# Side-chain changes in a minibinder against a SnoaL-like protein

The target was a bacterial SnoaL-like domain-containing protein.

Target sequence: MSAHPGLTAWHAYMADGGDPQRLRSLLADDAVFHSPVVHTPQEGGDKVFAYLHAASHVLGGEHFRYLREIVDGDQACLEFQTELDGIQINGVDIIRWNDAGKIEDFKVMVRPLKAINKVWEKMAAMLAAQAG

Starting binder: SSSNLSPDEIMLKVAIESIKEAFEYAKEVIENIEEIEDEEERQEAIQEAIAQFMFALLLLYVYYKDANQ

Here is the predicted structure of the unmutated complex.
């Protein structure tokens, strides 16, 4: 089976360094984002765009890579690994596409507990006045 | 929805919306805090409110960083 067009587009976005213009075009207007740290889902293509773009500032960089990828129909589970301040972060991006090939649901889960805590600490550090 | 907005404009718009939503969530938690009898449930509600503010403020920070690039 050929790769799902939406998955191909996602990989192209990731390989091209995360162009924000490309990211928004990948998202359905009614997309939903599920974060690993906030229980309440974020509804709407603009919200999903904003939080995914922000997530790239937290988790993106030279250490980020996908590992296992499991694809079934219009859904995929993409296991990722990255590193933040020396802490290994392992997680999954679970994505569902609509019939137009646009992302309609995007969920991120992270392990282990230390990694979740490090992500939280990084977000807090980015907000602290020390940056500027 | 936002076909005419630049990425930076979308970030700012969503940051503002998310901050307002985090505030309303926190207000609701505070107004109902005495009705939450279970200590763990109470702490979870407070933590969620804090997390929503953290997320919303992160969007504003990213907007600021992008705009100063």
């Amino acid at each position: 089976m050929s790769a799902h067009p939406g998955l191909t587009a996602w990989h192209a976005y990731m390989a091209d360094g995360g162009d924000p213009q490309r990211l928004r075009s990948l998202l359905a207007d009614d997309a939903v984002f599920h974060s690993p740290v906030v229980h309440t889902p974020q509804e709407g293509g603009d919200k999903v765009f904003a939080y995914l773009h922000a997530a790239s500032h937290v988790l993106g960089g030279e250490h980020f890579r996908y590992l296992r990828e499991i694809v079934d129909g219009d859904q995929a589970c993409l296991e990722f690994q990255t590193e933040l301040d020396g802490i290994q972060i392992n997680g999954v991006d679970i994505i569902r596409w609509n019939d137009a090939g646009k992302i309609e649901d995007f969920k991120v889960m992270v392990r282990p507990l230390k990694a979740i805590n490090k992500v939280w600490e990084k977000m807090a550090a980015m907000l602290a006045a020390q940056a500027g | 929805s936002s076909s005419n907005l630049s990425p930076d404009e979308i970030m700012l718009k969503v940051a503002i919306e998310s901050i307002k939503e985090a505030f309303e969530y926190a207000k609701e938690v505070i107004e109902n805090i005495e009705e939450i009898e279970d200590e763990e449930e109470r702490q979870e509600a407070i933590q969620e409110a804090i997390a929503q503010f953290m997320f919303a403020l992160l969007l504003l920070y990213v907007y600021y960083k992008d705009a100063n690039q």

All structures and binding outcomes here were predicted by computation, and none was measured in an assay.

## Trial 1: L59F/V62I

On the binder's second helix, L59 rested against target A50 and Y51, and V62 against target A54 and H57. The predicted consequence of L59F/V62I was a gain in complex formation, and this design became the incumbent.

F59 kept the leucine's partners and also reached target A54, while I62 kept the valine's. Elsewhere, binder S18 and Q52 lost hydrogen bonds to target Y51 and T40, respectively. The larger hydrophobic side chains probably filled the space over the target's small alanines better, though neither change was tested alone.

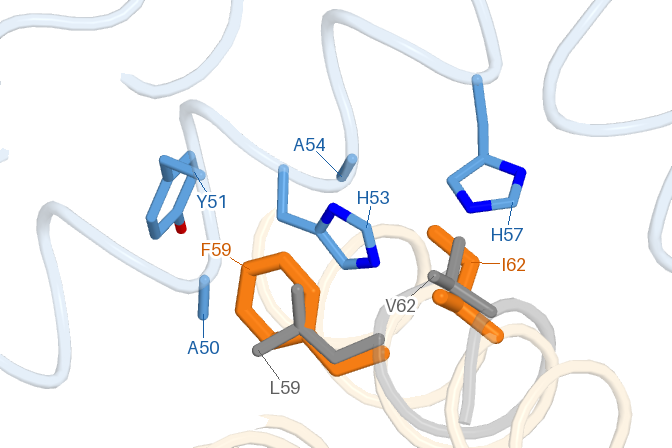
L59F/V62I, with old side chains in gray, new ones in orange and target A50, Y51, H53, A54 and H57 in blue. Throughout, dashed lines are the polar contacts of just the one model drawn; the description keeps to bonds found in a majority of the models.

## Trial 2: L58V/D66E

On the same helix, L58 touched target M123 and M126, and D66 formed a hydrogen bond with target H53. Tighter binding was computed for L58V/D66E, and both changes were carried forward.

V58 lay against target M123 and L127. E66 leaned on target H53 and formed hydrogen bonds with both it and H57. Glutamate's extra methylene plausibly let the carboxylate span the histidines, but the valine may also have contributed.

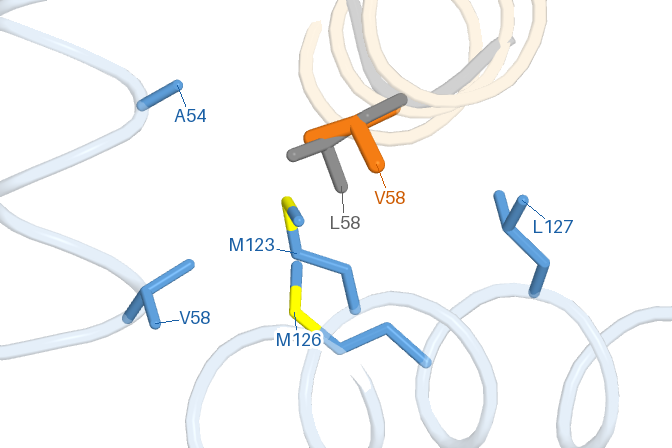
L58V on the binder, beside target A54, V58, M123, M126 and L127.

## Trial 3: I10Q/Y64F

I10, on the binder's first helix, sat against target R24, D46 and F49, while Y64, on the second, touched target Q130. The I10Q/Y64F binder was predicted to bind more weakly than the incumbent and was set aside.

Q10 formed a hydrogen bond with target R24 and still met F49, but lost D46. F64 had no lasting contact. Placing a polar amide against an aromatic ring may have cost more than the new bond returned, although losing target Q130 could also have mattered.

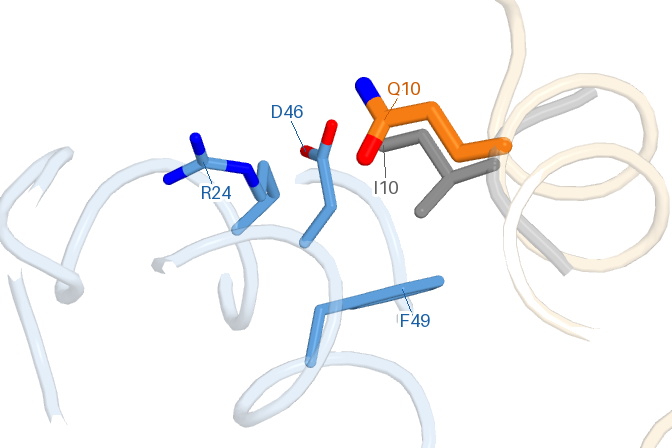
I10Q beside target R24, D46 and F49.

## Trial 4: Y61L

Binder Y61, on the second helix, lay across target M126, L127 and Q130. Y61L made no appreciable difference to modelled complex formation, and the incumbent stayed. Leucine met the same residues, suggesting that this patch did not need an aromatic ring or a hydroxyl.

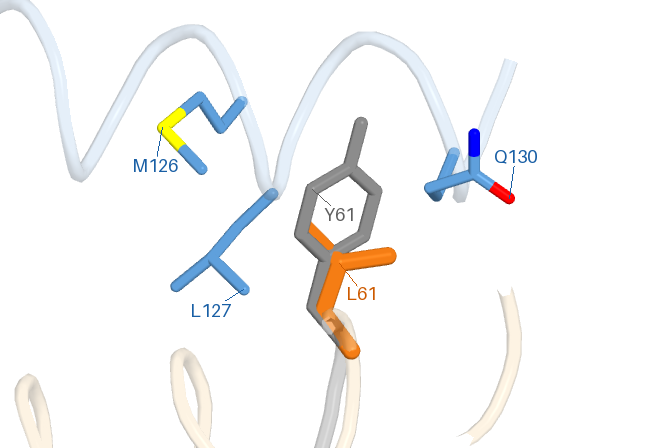
Y61L beside target M126, L127 and Q130.

## Trial 5: F55M

Midway along the second helix, F55 nestled among target V37, V38, Y51 and M123. The computation gave tighter binding for F55M, which joined the incumbent.

Methionine had the same partners, so the contacts alone did not explain the gain. Its flexible, unbranched chain may have fitted between the target's loop and helices more comfortably than a rigid ring.

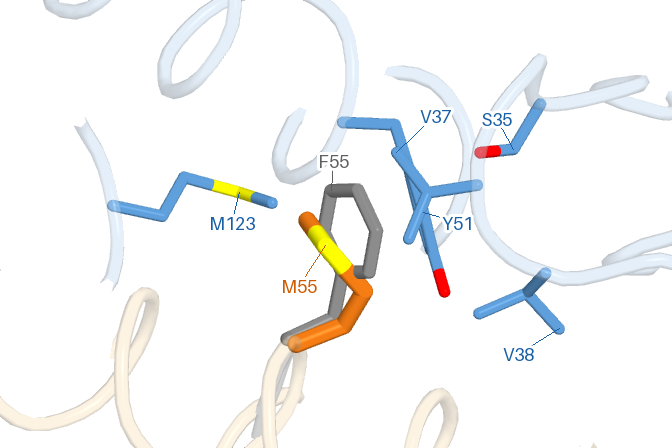
F55M among target S35, V37, V38, Y51 and M123.

## Trial 6: Y61R

Y61R put a positive charge where the binder's tyrosine met target M126, L127 and Q130. This binder was expected to bind about as strongly as the incumbent and was not kept.

R61 formed hydrogen bonds with the backbone of target M126, A129 and Q130. Binder M54 also gained contact with target L127, and I62 with target M126. These additions perhaps only offset the loss of the ring's packing and the cost of drawing arginine out of water.

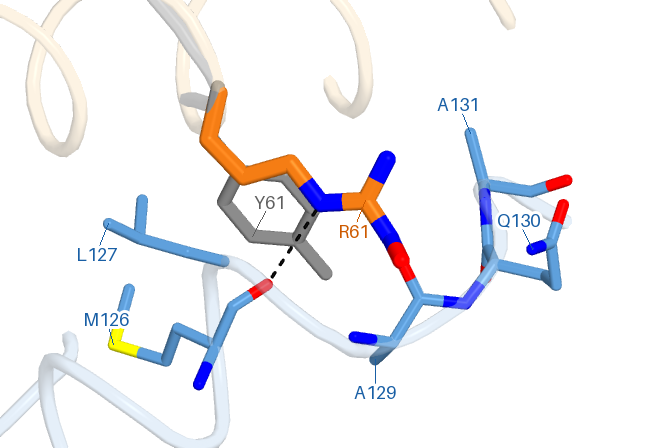
Y61R with target M126, L127, A129, Q130 and A131.

## Trial 7: E35K/Y61R

E35K/Y61R reversed the charge at first-helix E35, which had no stable target partner, and again replaced the tyrosine lying on target M126, L127 and Q130. Predicted complex formation was essentially unchanged, and neither change was retained.

K35 likewise found no partner, while R61 bonded to the backbone of target M126 and A129. The charge at position 35 appeared to matter little.

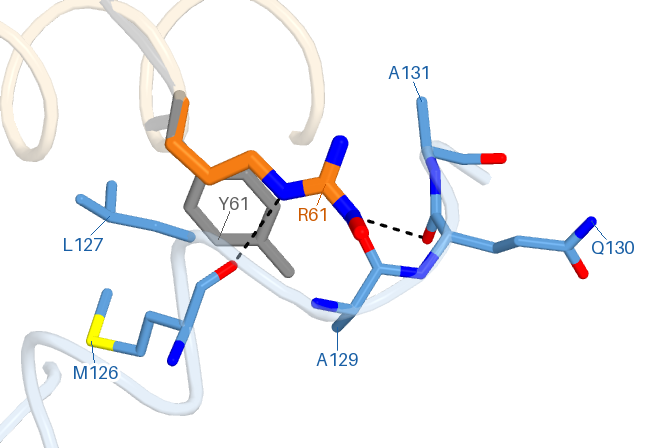
Y61R, from E35K/Y61R, near target M126, L127, A129 and Q130.

## Trial 8: Q52R/Y61R

On the second helix, Q52 touched target V38, and Y61 still covered target M126, L127 and Q130. Binding was computed to be roughly unaltered by Q52R/Y61R, so the incumbent stood.

R52 kept target V38 and added a hydrogen bond to T40. R61 bonded to the backbone of target M126 and touched L127, and binder I62 reached target M126. Again, extra hydrogen bonds brought no clear benefit, possibly because water satisfied these groups just as well.

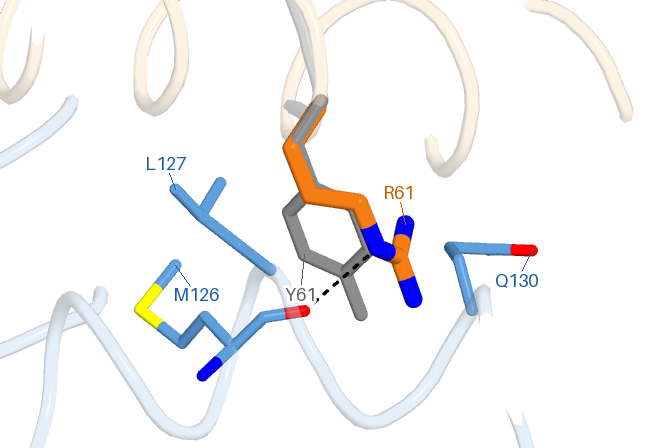
Y61R, from Q52R/Y61R, near target M126, L127 and Q130.

## Trial 9: S3K

S3, in the binder's N-terminal loop, had no persistent contact with the target. The S3K binder was predicted to bind about as well as the incumbent and was not adopted. Lysine only grazed target D29, and such a fleeting encounter between opposite charges was probably worth little.

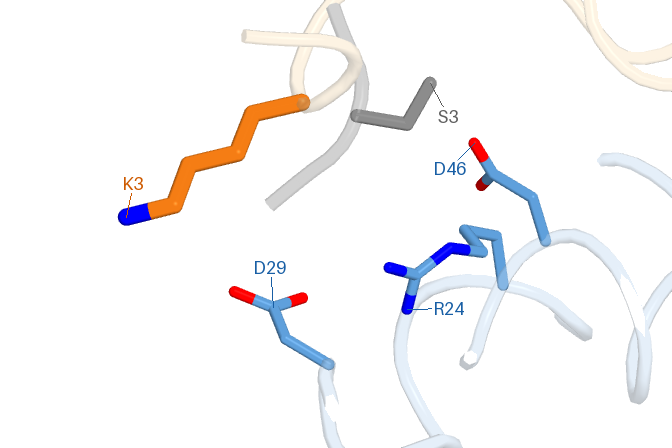
S3K with target R24, D29 and D46.

## Trial 10: A15S

A15S added a hydroxyl to a first-helix residue that did not steadily engage the target. Modelled complex formation showed no real difference, and alanine stayed. Serine found no target partner either, which likely explained the result.

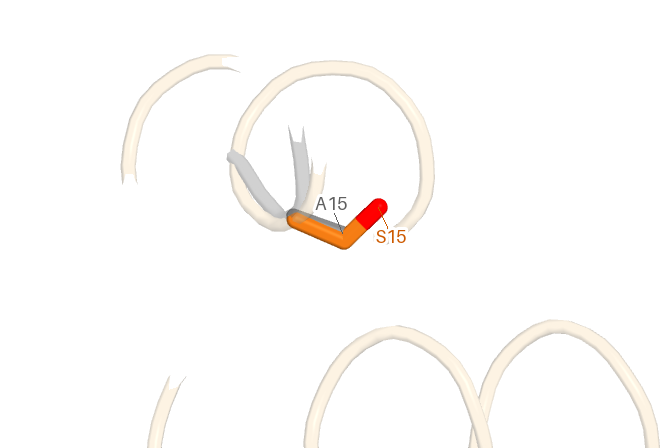
A15S, with no target residue near enough to draw.

## Trial 11: E48V/Q52H

E48, on the second helix, lay against target loop residues V38 and H39, forming hydrogen bonds with the backbone of H39 and T40 and with the T40 side chain. Binder Q52 also touched target V38. Far weaker binding was computed for E48V/Q52H, and the pair was discarded.

Neither new residue held a contact. Binder A51 also lost target V37 and V38, and P7 lost target F49. Valine could not reproduce the carboxylate's hydrogen bonds, which probably released the loop, though the histidine's share could not be separated.

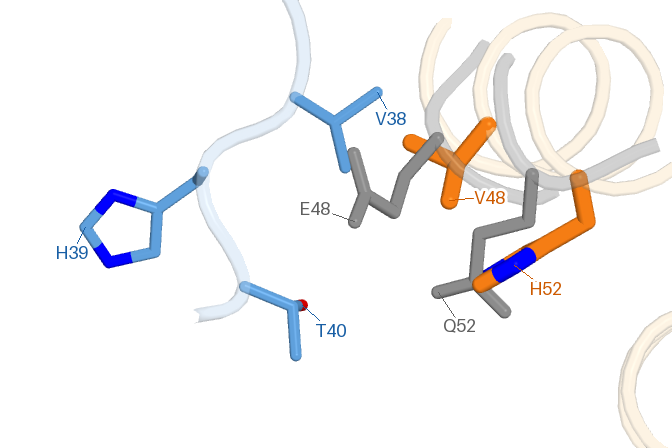
E48V/Q52H beside target V38, H39 and T40.

## Trial 12: I10F/M11F

On the first helix, I10 met target R24, D46 and F49, and M11 met target F49, A50 and H53. The I10F/M11F binder was predicted to bind far more weakly than the incumbent and was dropped.

F11 kept the methionine's partners, but F10 lost target D46, and binder P7 lost target F49. These modest differences did not fully explain so large a fall. Adjacent rigid rings may have been too bulky for the helix to seat closely.

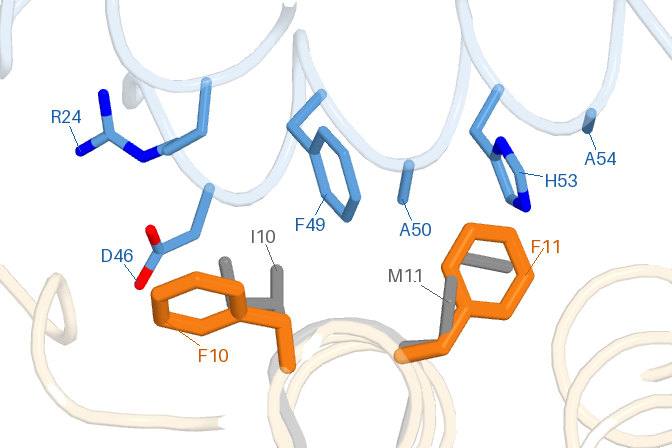
I10F/M11F with target R24, D46, F49, A50, H53 and A54.

## Trial 13: E24A

E24A removed a first-helix carboxylate that had no regular contact with the target. It had little predicted consequence for complex formation and was not carried forward. Alanine also stayed out of the interface, suggesting that the position contributed little.

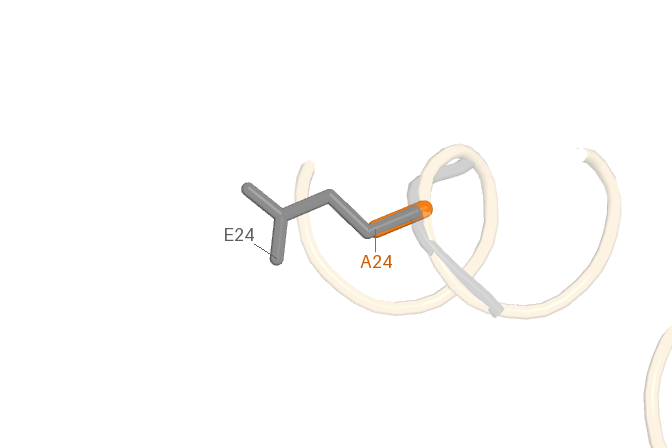
E24A, with no target residue close enough to show.

## Trial 14: E48L

E48L changed only the binder glutamate that gripped target V38, H39 and T40. Computed binding was weaker, so glutamate remained.

Leucine touched target V38, but the hydrogen bonds were gone. As in trial 11, binder A51 lost target V37 and V38, and P7 lost target F49, although here binder V58 gained target L127. This isolated change suggested that the loop needed a hydrogen-bonding partner that hydrophobic bulk could not replace.

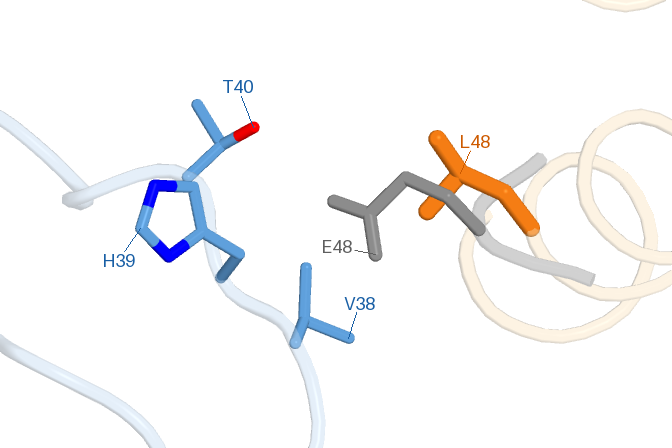
E48L beside target V38, H39 and T40.

## Trial 15: F59L/Y64L

Binder F59 covered target A50, Y51 and A54, and Y64 touched target Q130. The modelled consequence of F59L/Y64L was a loss in complex formation, and the incumbent was retained.

L59 no longer reached target A54, and L64 had no stable partner. Binder A51 and Q52 lost target V38, although binder V58 gained target L127 and I62 gained target M126. The result fitted a useful role for the ring at 59, as in trial 1, but also one for Y64, as in trial 3.

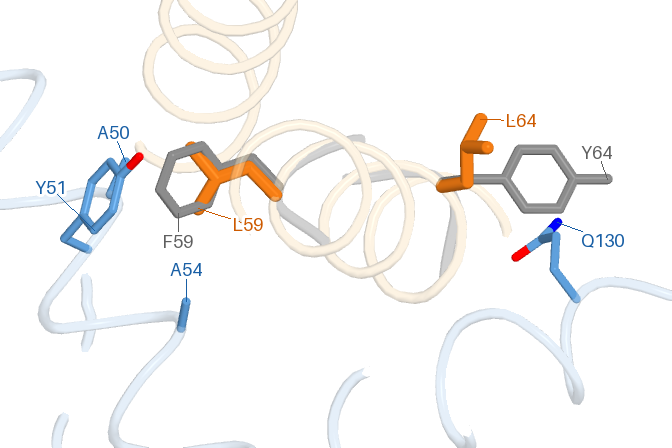
F59L/Y64L with target A50, Y51, A54 and Q130.

## Trial 16: F59W/E66H

F59W/E66H enlarged the binder's ring over target A50, Y51 and A54 and replaced the glutamate bonded to target H53 and H57. The computation gave much weaker binding, and neither change was kept.

W59 had the same partners, but H66 held neither histidine. Binder A51 lost target V37 and V38, and Q52 lost target V38, while binder V58 gained target L127. The missing hydrogen bonds, a helix displaced by the larger indole, or both could have been responsible.

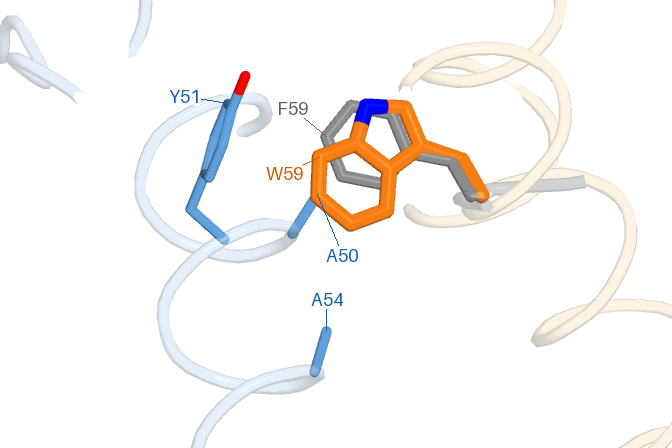
F59W beside target A50, Y51 and A54.

## The resulting design and the target's preferences

The best design was the incumbent from trial 5, carrying F55M/L58V/F59/V62I/D66E, with F59 arising from L59F. It was predicted to bind far better than the starting binder, with a confidently modelled interface.

Final binder: SSSNLSPDEIMLKVAIESIKEAFEYAKEVIENIEEIEDEEERQEAIQEAIAQFMMALVFLYIYYKEANQ

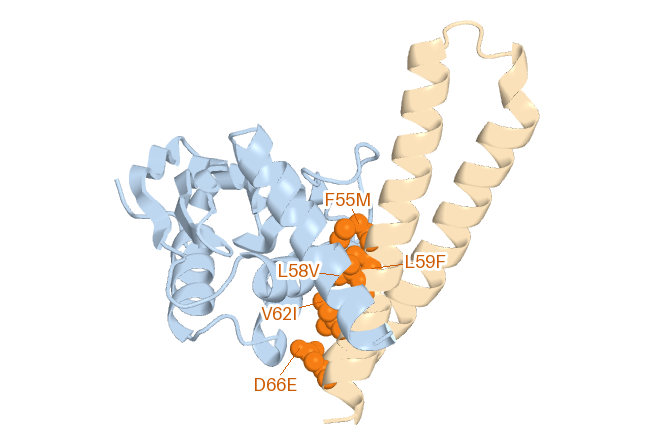
The whole final complex, with the target in pale blue, the binder in pale orange and side chains that differ from the start as orange spheres.

The predictions favored a second helix with a hydrophobic middle and a glutamate on either side. Binder E48 held the target's H39 and T40 loop, and E66 spanned target H53 and H57. Between them, fit seemed to matter more than size: flexible methionine beat phenylalanine at 55, while compact V58, aromatic F59 and branched I62 were favored, like E66, within paired changes. On the first helix, nonpolar I10 and M11 lay against target F49, and the untested K13 and E21 formed salt bridges with target D46 and K47, respectively.

The predictions argued against hydrophobic replacements for binder E48, against paired phenylalanines at 10 and 11, and against the combinations I10Q/Y64F, F59L/Y64L and F59W/E66H. Binder position 61 tolerated tyrosine, leucine or arginine, and the changes tried at 3, 15, 24 and 35 offered no predicted advantage.